Biochemist: How does a small helical binder grip a surface where aromatic and aliphatic side chains lie among charged ones? The target is a PilZ domain-containing protein from unclassified Candidatus Omnitrophota.

Target: MVWNGMDRRKFPRANYKCFVTIRRKDGIQTFTTQTENIGAGGICVILPERLDIFSNTDLIITLIDGGPPLKSAGSVVWTVKSSDPKKAKVNYYDTGIEFVDLTKQQAELIEKIVKDLIALENGK

Starting 65-residue minibinder: SEKEIDEFLDKVSKAYKSILEERDEDKEKAKSELRRLLKKLEAYGDSEEVNFYIRRIRRMLKELQ

Predicted complex (target, then binder):
């Protein structure tokens, strides 16, 4: 069963920059970057290369500075090329990756962080 | 062709992202586009790669019902 973990109605997302390492399961290549947003269902990142839709990844995410990394399998659910006219010579790909294999504890941790961050955004 | 499949997958990505980001007007148009793309892929015949994409897009549509 495919889980729609990236659906923002079910899994709110905070515009929060976590360090993430993304490893392609079909190769040895990795990307280390920061998330554009994160929710309990998955992450959005901007990458300099296109990952194939439906491909599988391994994710290592640092949710809390200095804390233990969160490790999860991921599935690419979209990849959309940026069309920024000012950056026409550089390819950037808005990439949605859903978590496939979160434990209940991991999901609850992300939900707490995201809830707190959204509350801070709304209170200001 | 490989180029045609890439173009289909770009359209699938855009449609699916639009649905999941809760843009009401874009959501219904995106669902229609996703169904249209699926129908076109089903007409291309029986390759392992195309069948994989057909199965994944069918599951996307079922989960969005």
């Amino acid at each position: 069963m495919v889980w729609n973990g990236m659906d923002r109605r079910k899994f709110p997302r905070a515009n929060y920059k976590c360090f993430v390492t993304i490893r392609r399961k079909d190769g040895i290549q990795t990307f280390t970057t920061q998330t554009e947003n994160i929710g309990a269902g998955g992450i959005c990142v901007i990458l300099p290369e296109r990952l194939d839709i439906f491909s599988n990844t391994d994710l290592i995410i640092t949710l809390i500075d200095g804390g233990p990394p969160l490790k999860s399998a991921g599935s690419v659910v979209w990849t959309v090329k940026s069309s920024d006219p000012k950056k026409a010579k550089v390819n950037y790909y808005d990439t949605g990756i859903e978590f496939v294999d979160l434990t209940k504890q991991q999901a609850e941790l992300i939900e707490k962080i995201v809830k707190d961050l959204i509350a801070l955004e709304n209170g200001k | 062709s490989e180029k045609e499949i890439d173009e289909f997958l770009d359209k699938v990505s855009k449609a699916y992202k639009s649905i999941l980001e809760e843009r009401d007007e874009d959501k219904e148009k995106a669902k229609s586009e996703l169904r249209r793309l699926l129908k076109k892929l089903e007409a291309y015949g029986d390759s392992e790669e195309v069948n994989f994409y057909i199965r994944r897009i069918r599951r996307m549509l079922k989960e969005l019902q």

Structural biologist: It has to cover the greasy patches without stranding charges. All structures and binding changes here are computed predictions, not observations.

Biochemist: The opening round is Y16R, in the binder's first helix. Better, worse or a tie?

Structural biologist: Predicted worse, so the starting design remains the current lead. Arginine still lies against the target's V77 but loses the tyrosine's hydrogen bond to target N4. Binder D10 also loses its salt bridge to target R50.

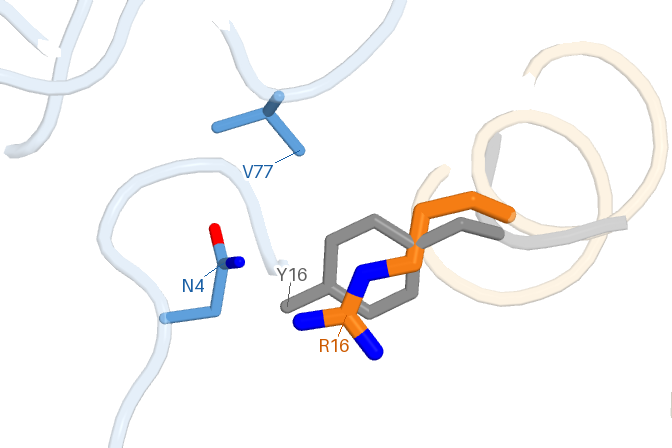
Y16R near target N4 and V77, with the old side chain gray, the new one orange and target residues blue. Here and below, any dashes link polar atoms that lie close in one sampled model; the discussion ignores those that don't recur across predictions.

Biochemist: Would you expect D10E, V12W, R56L and R59Y together to help?

Structural biologist: No, they should hinder binding severely, and I set them aside. In the current lead, D10 pairs with target R50, V12 grazes target I53, and the third helix's R56 and R59 meet target F54 and V2. The variant has no reliable pose, and no single replacement can be blamed.

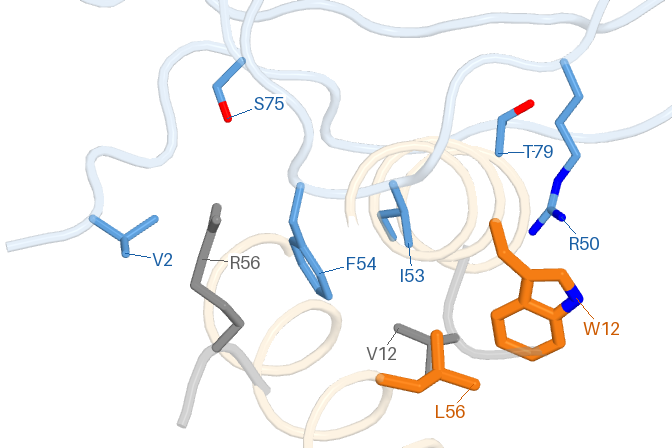
V12W and R56L laid onto the earlier pose, near target R50, I53 and F54.

Biochemist: Does E63K, in the third helix, favour or disfavour binding?

Structural biologist: It favours predicted binding and joins the current lead. The glutamate rested against target V2, whereas lysine forms a salt bridge with target E98, a plausible source of the gain. The pose also shifts: binder R56 gains a hydrogen bond to target S75, while Y16 loses its bond to target N4.

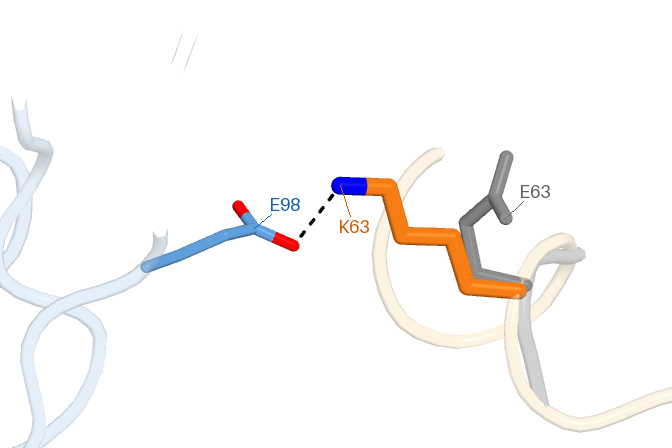
E63K and target E98, with the old binder laid onto the new pose.

Biochemist: Is L37A, in the second helix, likely to strengthen binding?

Structural biologist: Yes, the prediction improves, and I keep it. Neither side chain touches the target steadily, but binder I57 now meets target F54. Perhaps the smaller residue lets the helices settle differently.

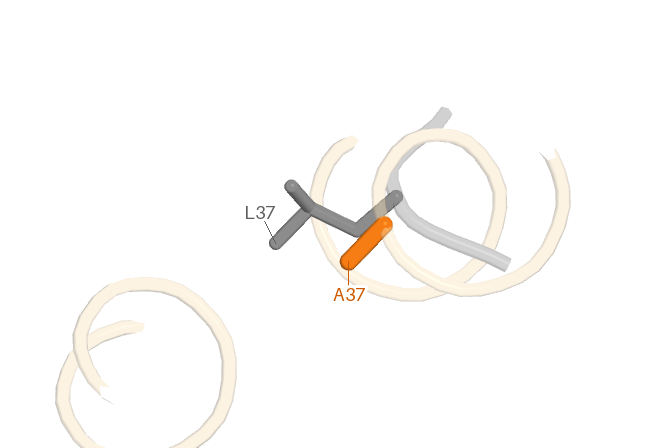
L37A, with no target residue close enough to draw.

Biochemist: Does R56N reduce affinity?

Structural biologist: No, predicted affinity is about the same, so the current lead stands. Asparagine stays against target F54 and gives up the hydrogen bond to target S75, suggesting that bond is dispensable.

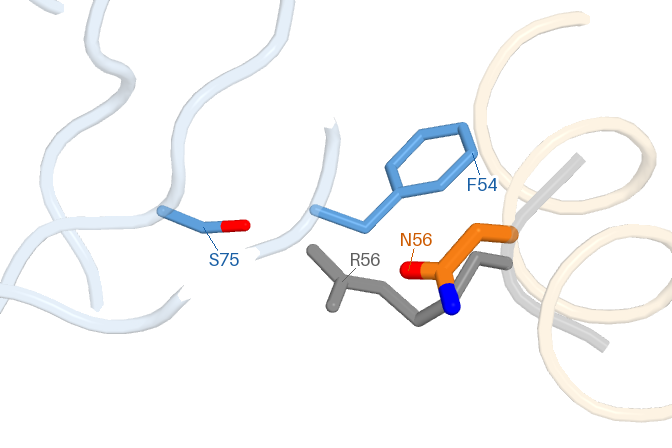
R56N beside target F54 and S75.

Biochemist: How would you rate S13G, K14M, E21D and F52L together?

Structural biologist: Far worse in the model, and not kept. Binder S13 and E21 had touched target W78, with S13 also hydrogen-bonding to the target's T79 backbone. K14 met target V80, and F52 met target F54. No dependable pose remains. Glycine may loosen the helix, but this round cannot separate the causes.

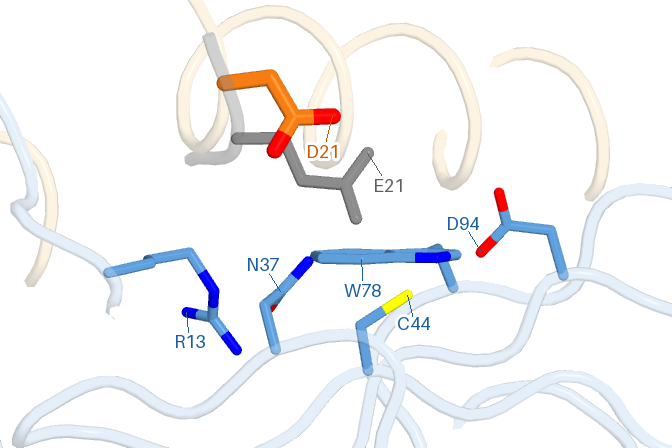
E21D laid onto the earlier pose, near target N37, W78 and D94.

Biochemist: Should K14L, E21R, K27R and F52Y help engage the target?

Structural biologist: No, they are expected to hinder it, so the current lead stays. L14 and Y52 preserve the contacts with target V80 and F54. R21 turns a like-charge encounter with target D94 into a salt bridge, and R27 pairs with target D7 while approaching the positive target R9. The contacts don't explain the loss, but new salt bridges evidently guarantee nothing.

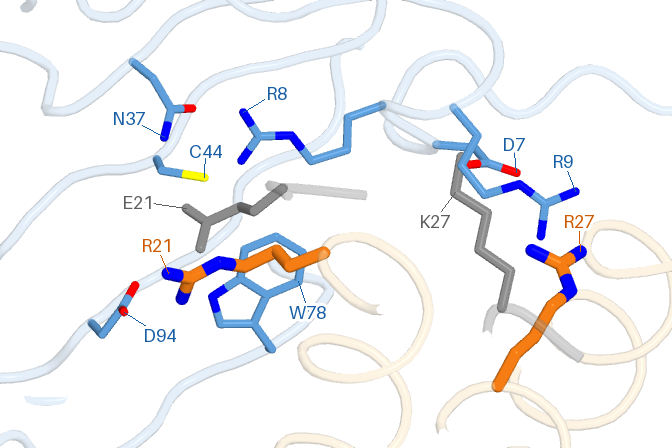
E21R and K27R near target D7, R9 and D94.

Biochemist: What is your view of K17L, in the first helix?

Structural biologist: It strongly disfavours binding in the prediction, and is dropped. Lysine lays its hydrocarbon stem against target W78 and V80 and pairs its charged tip with target D94. With leucine, no convincing pose emerges. I infer that this spot needs reach and positive charge as well as a greasy surface.

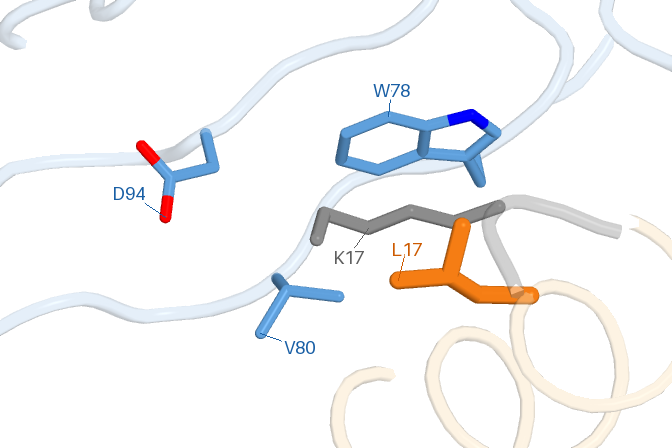
K17L beside target W78, V80 and D94.

Biochemist: Is R23E, in the loop after that helix, likely to tighten binding?

Structural biologist: Yes, the model favours it, and it enters the current lead. Arginine only brushed target D7, and glutamate has no steady partner. Negative charge may suit the target's basic stretch from R8 to K10, though no direct contact shows that.

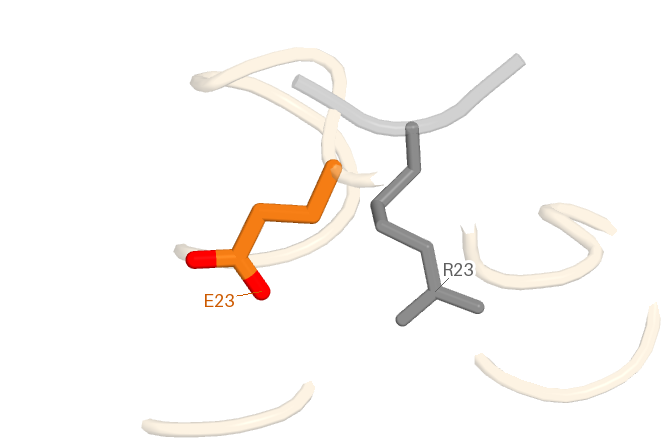
R23E, with the old binder laid onto the new pose and no target residue close enough to draw.

Biochemist: Does K27R alone lower affinity?

Structural biologist: No, computed affinity hardly moves, and lysine stays. It had no stable contact, while arginine approaches the like-charged target R9. Binder L20 gains a backbone hydrogen bond to target R8 and K63 touches target V2, with no evident net benefit.

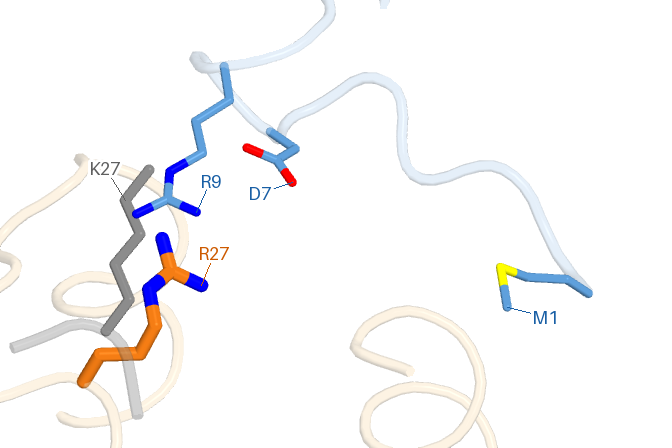
K27R near target M1, D7 and R9.

Biochemist: Better, worse or a tie for K14V, K31L, R56N and L64V?

Structural biologist: Predicted better, and all are carried forward. V14 keeps the contact with target V80, V64 keeps that with target F11, and position 31 stays off the interface. N56 again holds target F54 without the bond to S75. Valine may suit those nonpolar partners, but no replacement can claim the credit, and R56N alone was a tie earlier.

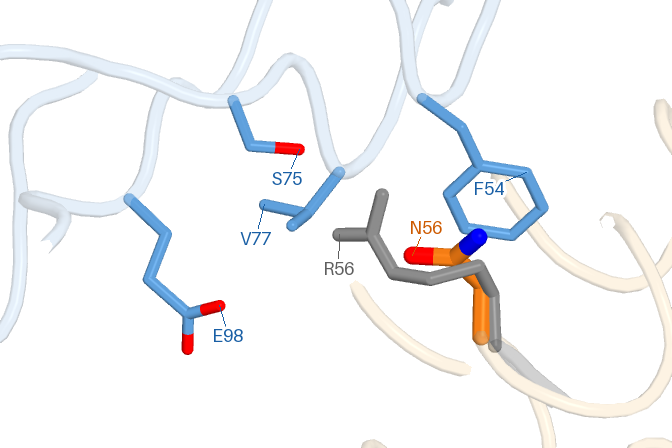
R56N near target F54, S75, V77 and E98.

Biochemist: Would you expect V14R, E22N, S32R and M60Q to help?

Structural biologist: No, modelled binding weakens, and I leave them out. R14 and Q60 add hydrogen bonds to the target backbone at K81 and V77, and position 32 remains out of contact. But Q60 loses methionine's packing against V77, and N22 loses a hydrogen bond to the target's K10 backbone. Binder D10, L20 and E21 also let go of target R50, F11 and N37, respectively. Those losses may outweigh the new bonds.

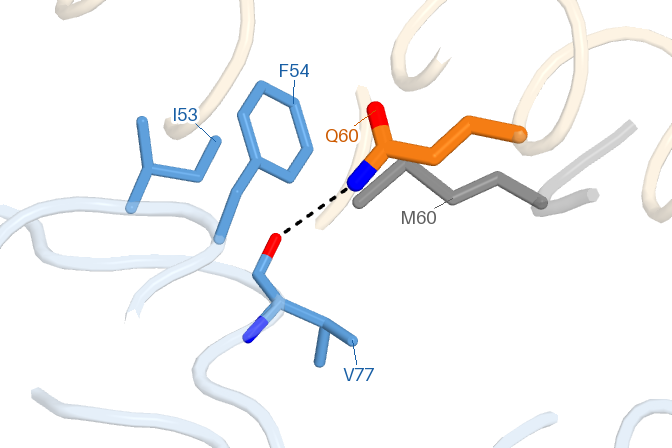
M60Q beside target I53, F54 and V77.

Biochemist: Does Y16K favour or disfavour binding?

Structural biologist: It heavily disfavours predicted binding, so tyrosine stays. Lysine still touches target V77, but the pose shifts, parting binder L20 from target F11 and E21 from target N37. The bond to target N4 was already gone, so with arginine also faring poorly, I suspect this position prefers an uncharged ring.

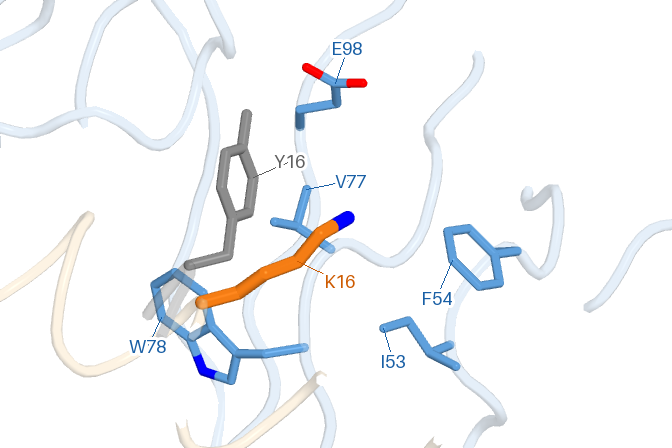
Y16K near target F54, V77 and W78.

Biochemist: Are E22D, F52H, I57L and Q65T likely to strengthen binding?

Structural biologist: No, they are predicted to weaken it, and none is kept. The shorter D22 loses target R9 and the K10 backbone, barely reaching target M6. H52 keeps target F54 and adds a hydrogen bond to its backbone, but L57 only skims that residue. Position 65 grazes target K10 either way. Binder E21 trades its bond to target N37 for a salt bridge with target R13. Looser packing may contribute, though no cause is isolated.

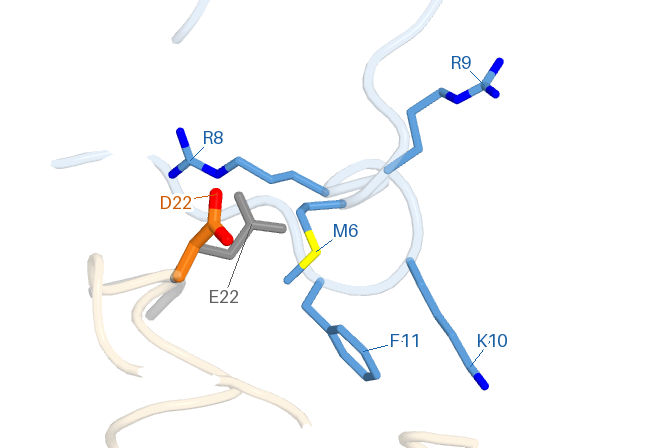
E22D near target M6, R9 and K10.

Biochemist: Does V14I cost affinity?

Structural biologist: No, the prediction is essentially level, and valine stays. Both branched side chains rest against target V80, so the extra carbon apparently adds little.

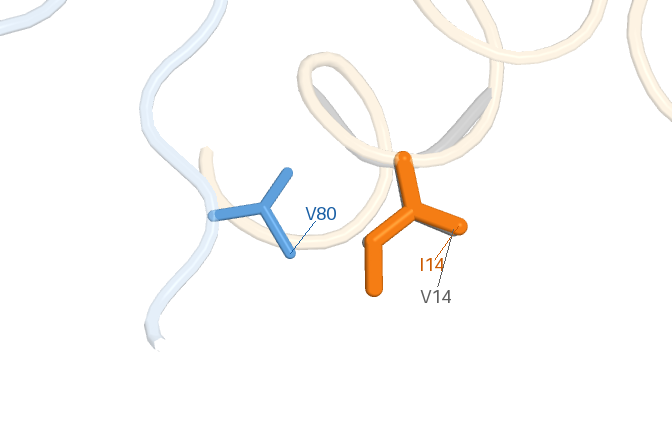
V14I beside target V80.

Biochemist: And L20W, in the first helix: better, worse or a tie?

Structural biologist: Worse, by prediction, and not adopted. Leucine sits against target F11 and W78. Tryptophan leaves F11 and spreads across target residues including M6, R13, C44, V77, W78 and E98. The pose shifts, breaking binder K17's salt bridge to target D94 and E21's hydrogen bond to target N37. The bulky ring seems to gain surface at its neighbours' expense.

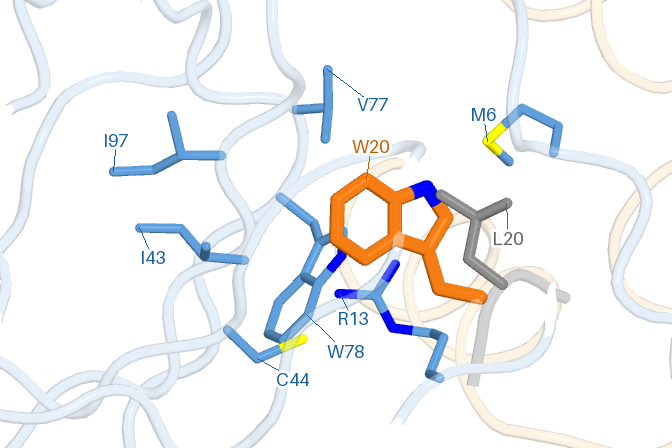
L20W among target M6, R13, C44, V77 and W78.

Biochemist: Which design comes out best overall?

Structural biologist: The one carrying K14V, R23E, K31L, L37A, R56N, E63K and L64V. It is predicted to bind far better than the start, with a confidently modelled interface.

Final design: SEKEIDEFLDKVSVAYKSILEEEDEDKEKALSELRRALKKLEAYGDSEEVNFYIRNIRRMLKKVQ

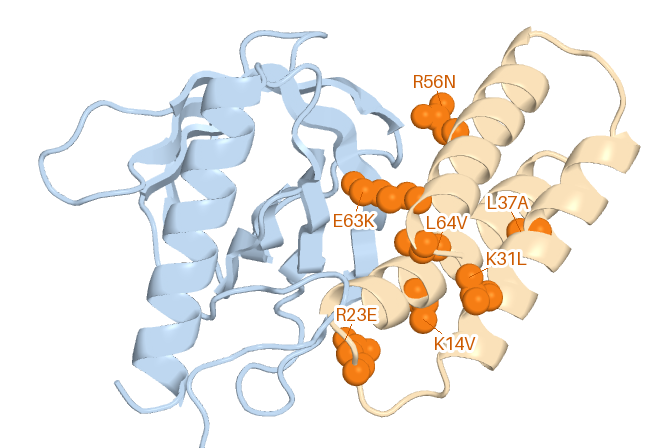
The final complex, with the target pale blue, the binder pale orange and side chains that differ from the start as orange spheres.

Biochemist: So what does this target want from a binder?

Structural biologist: The predictions favour two helices covering its nonpolar patches, with well-placed charges alongside. On the binder's first helix, they favour aromatic Y16 against target V77, medium-sized L20 between target F11 and W78, and K17 reaching past W78 to target D94. Valine or isoleucine serves at position 14. Binder D10 pairs with target R50, while S13, E21 and the loop's E22 supply hydrogen bonds, though these were changed only in combinations.

On the third helix, binder F52, Y53, N56, I57 and M60 gather around target F54, V64 meets target F11, and lysine is favoured at 63, opposite target E98. Away from direct contact, glutamate at 23 and alanine at 37 also improve predicted binding.

The predictions argue against a positive side chain at binder position 16, leucine at 17 and tryptophan at 20, and against adding contacts at the cost of those that appear to hold the pose.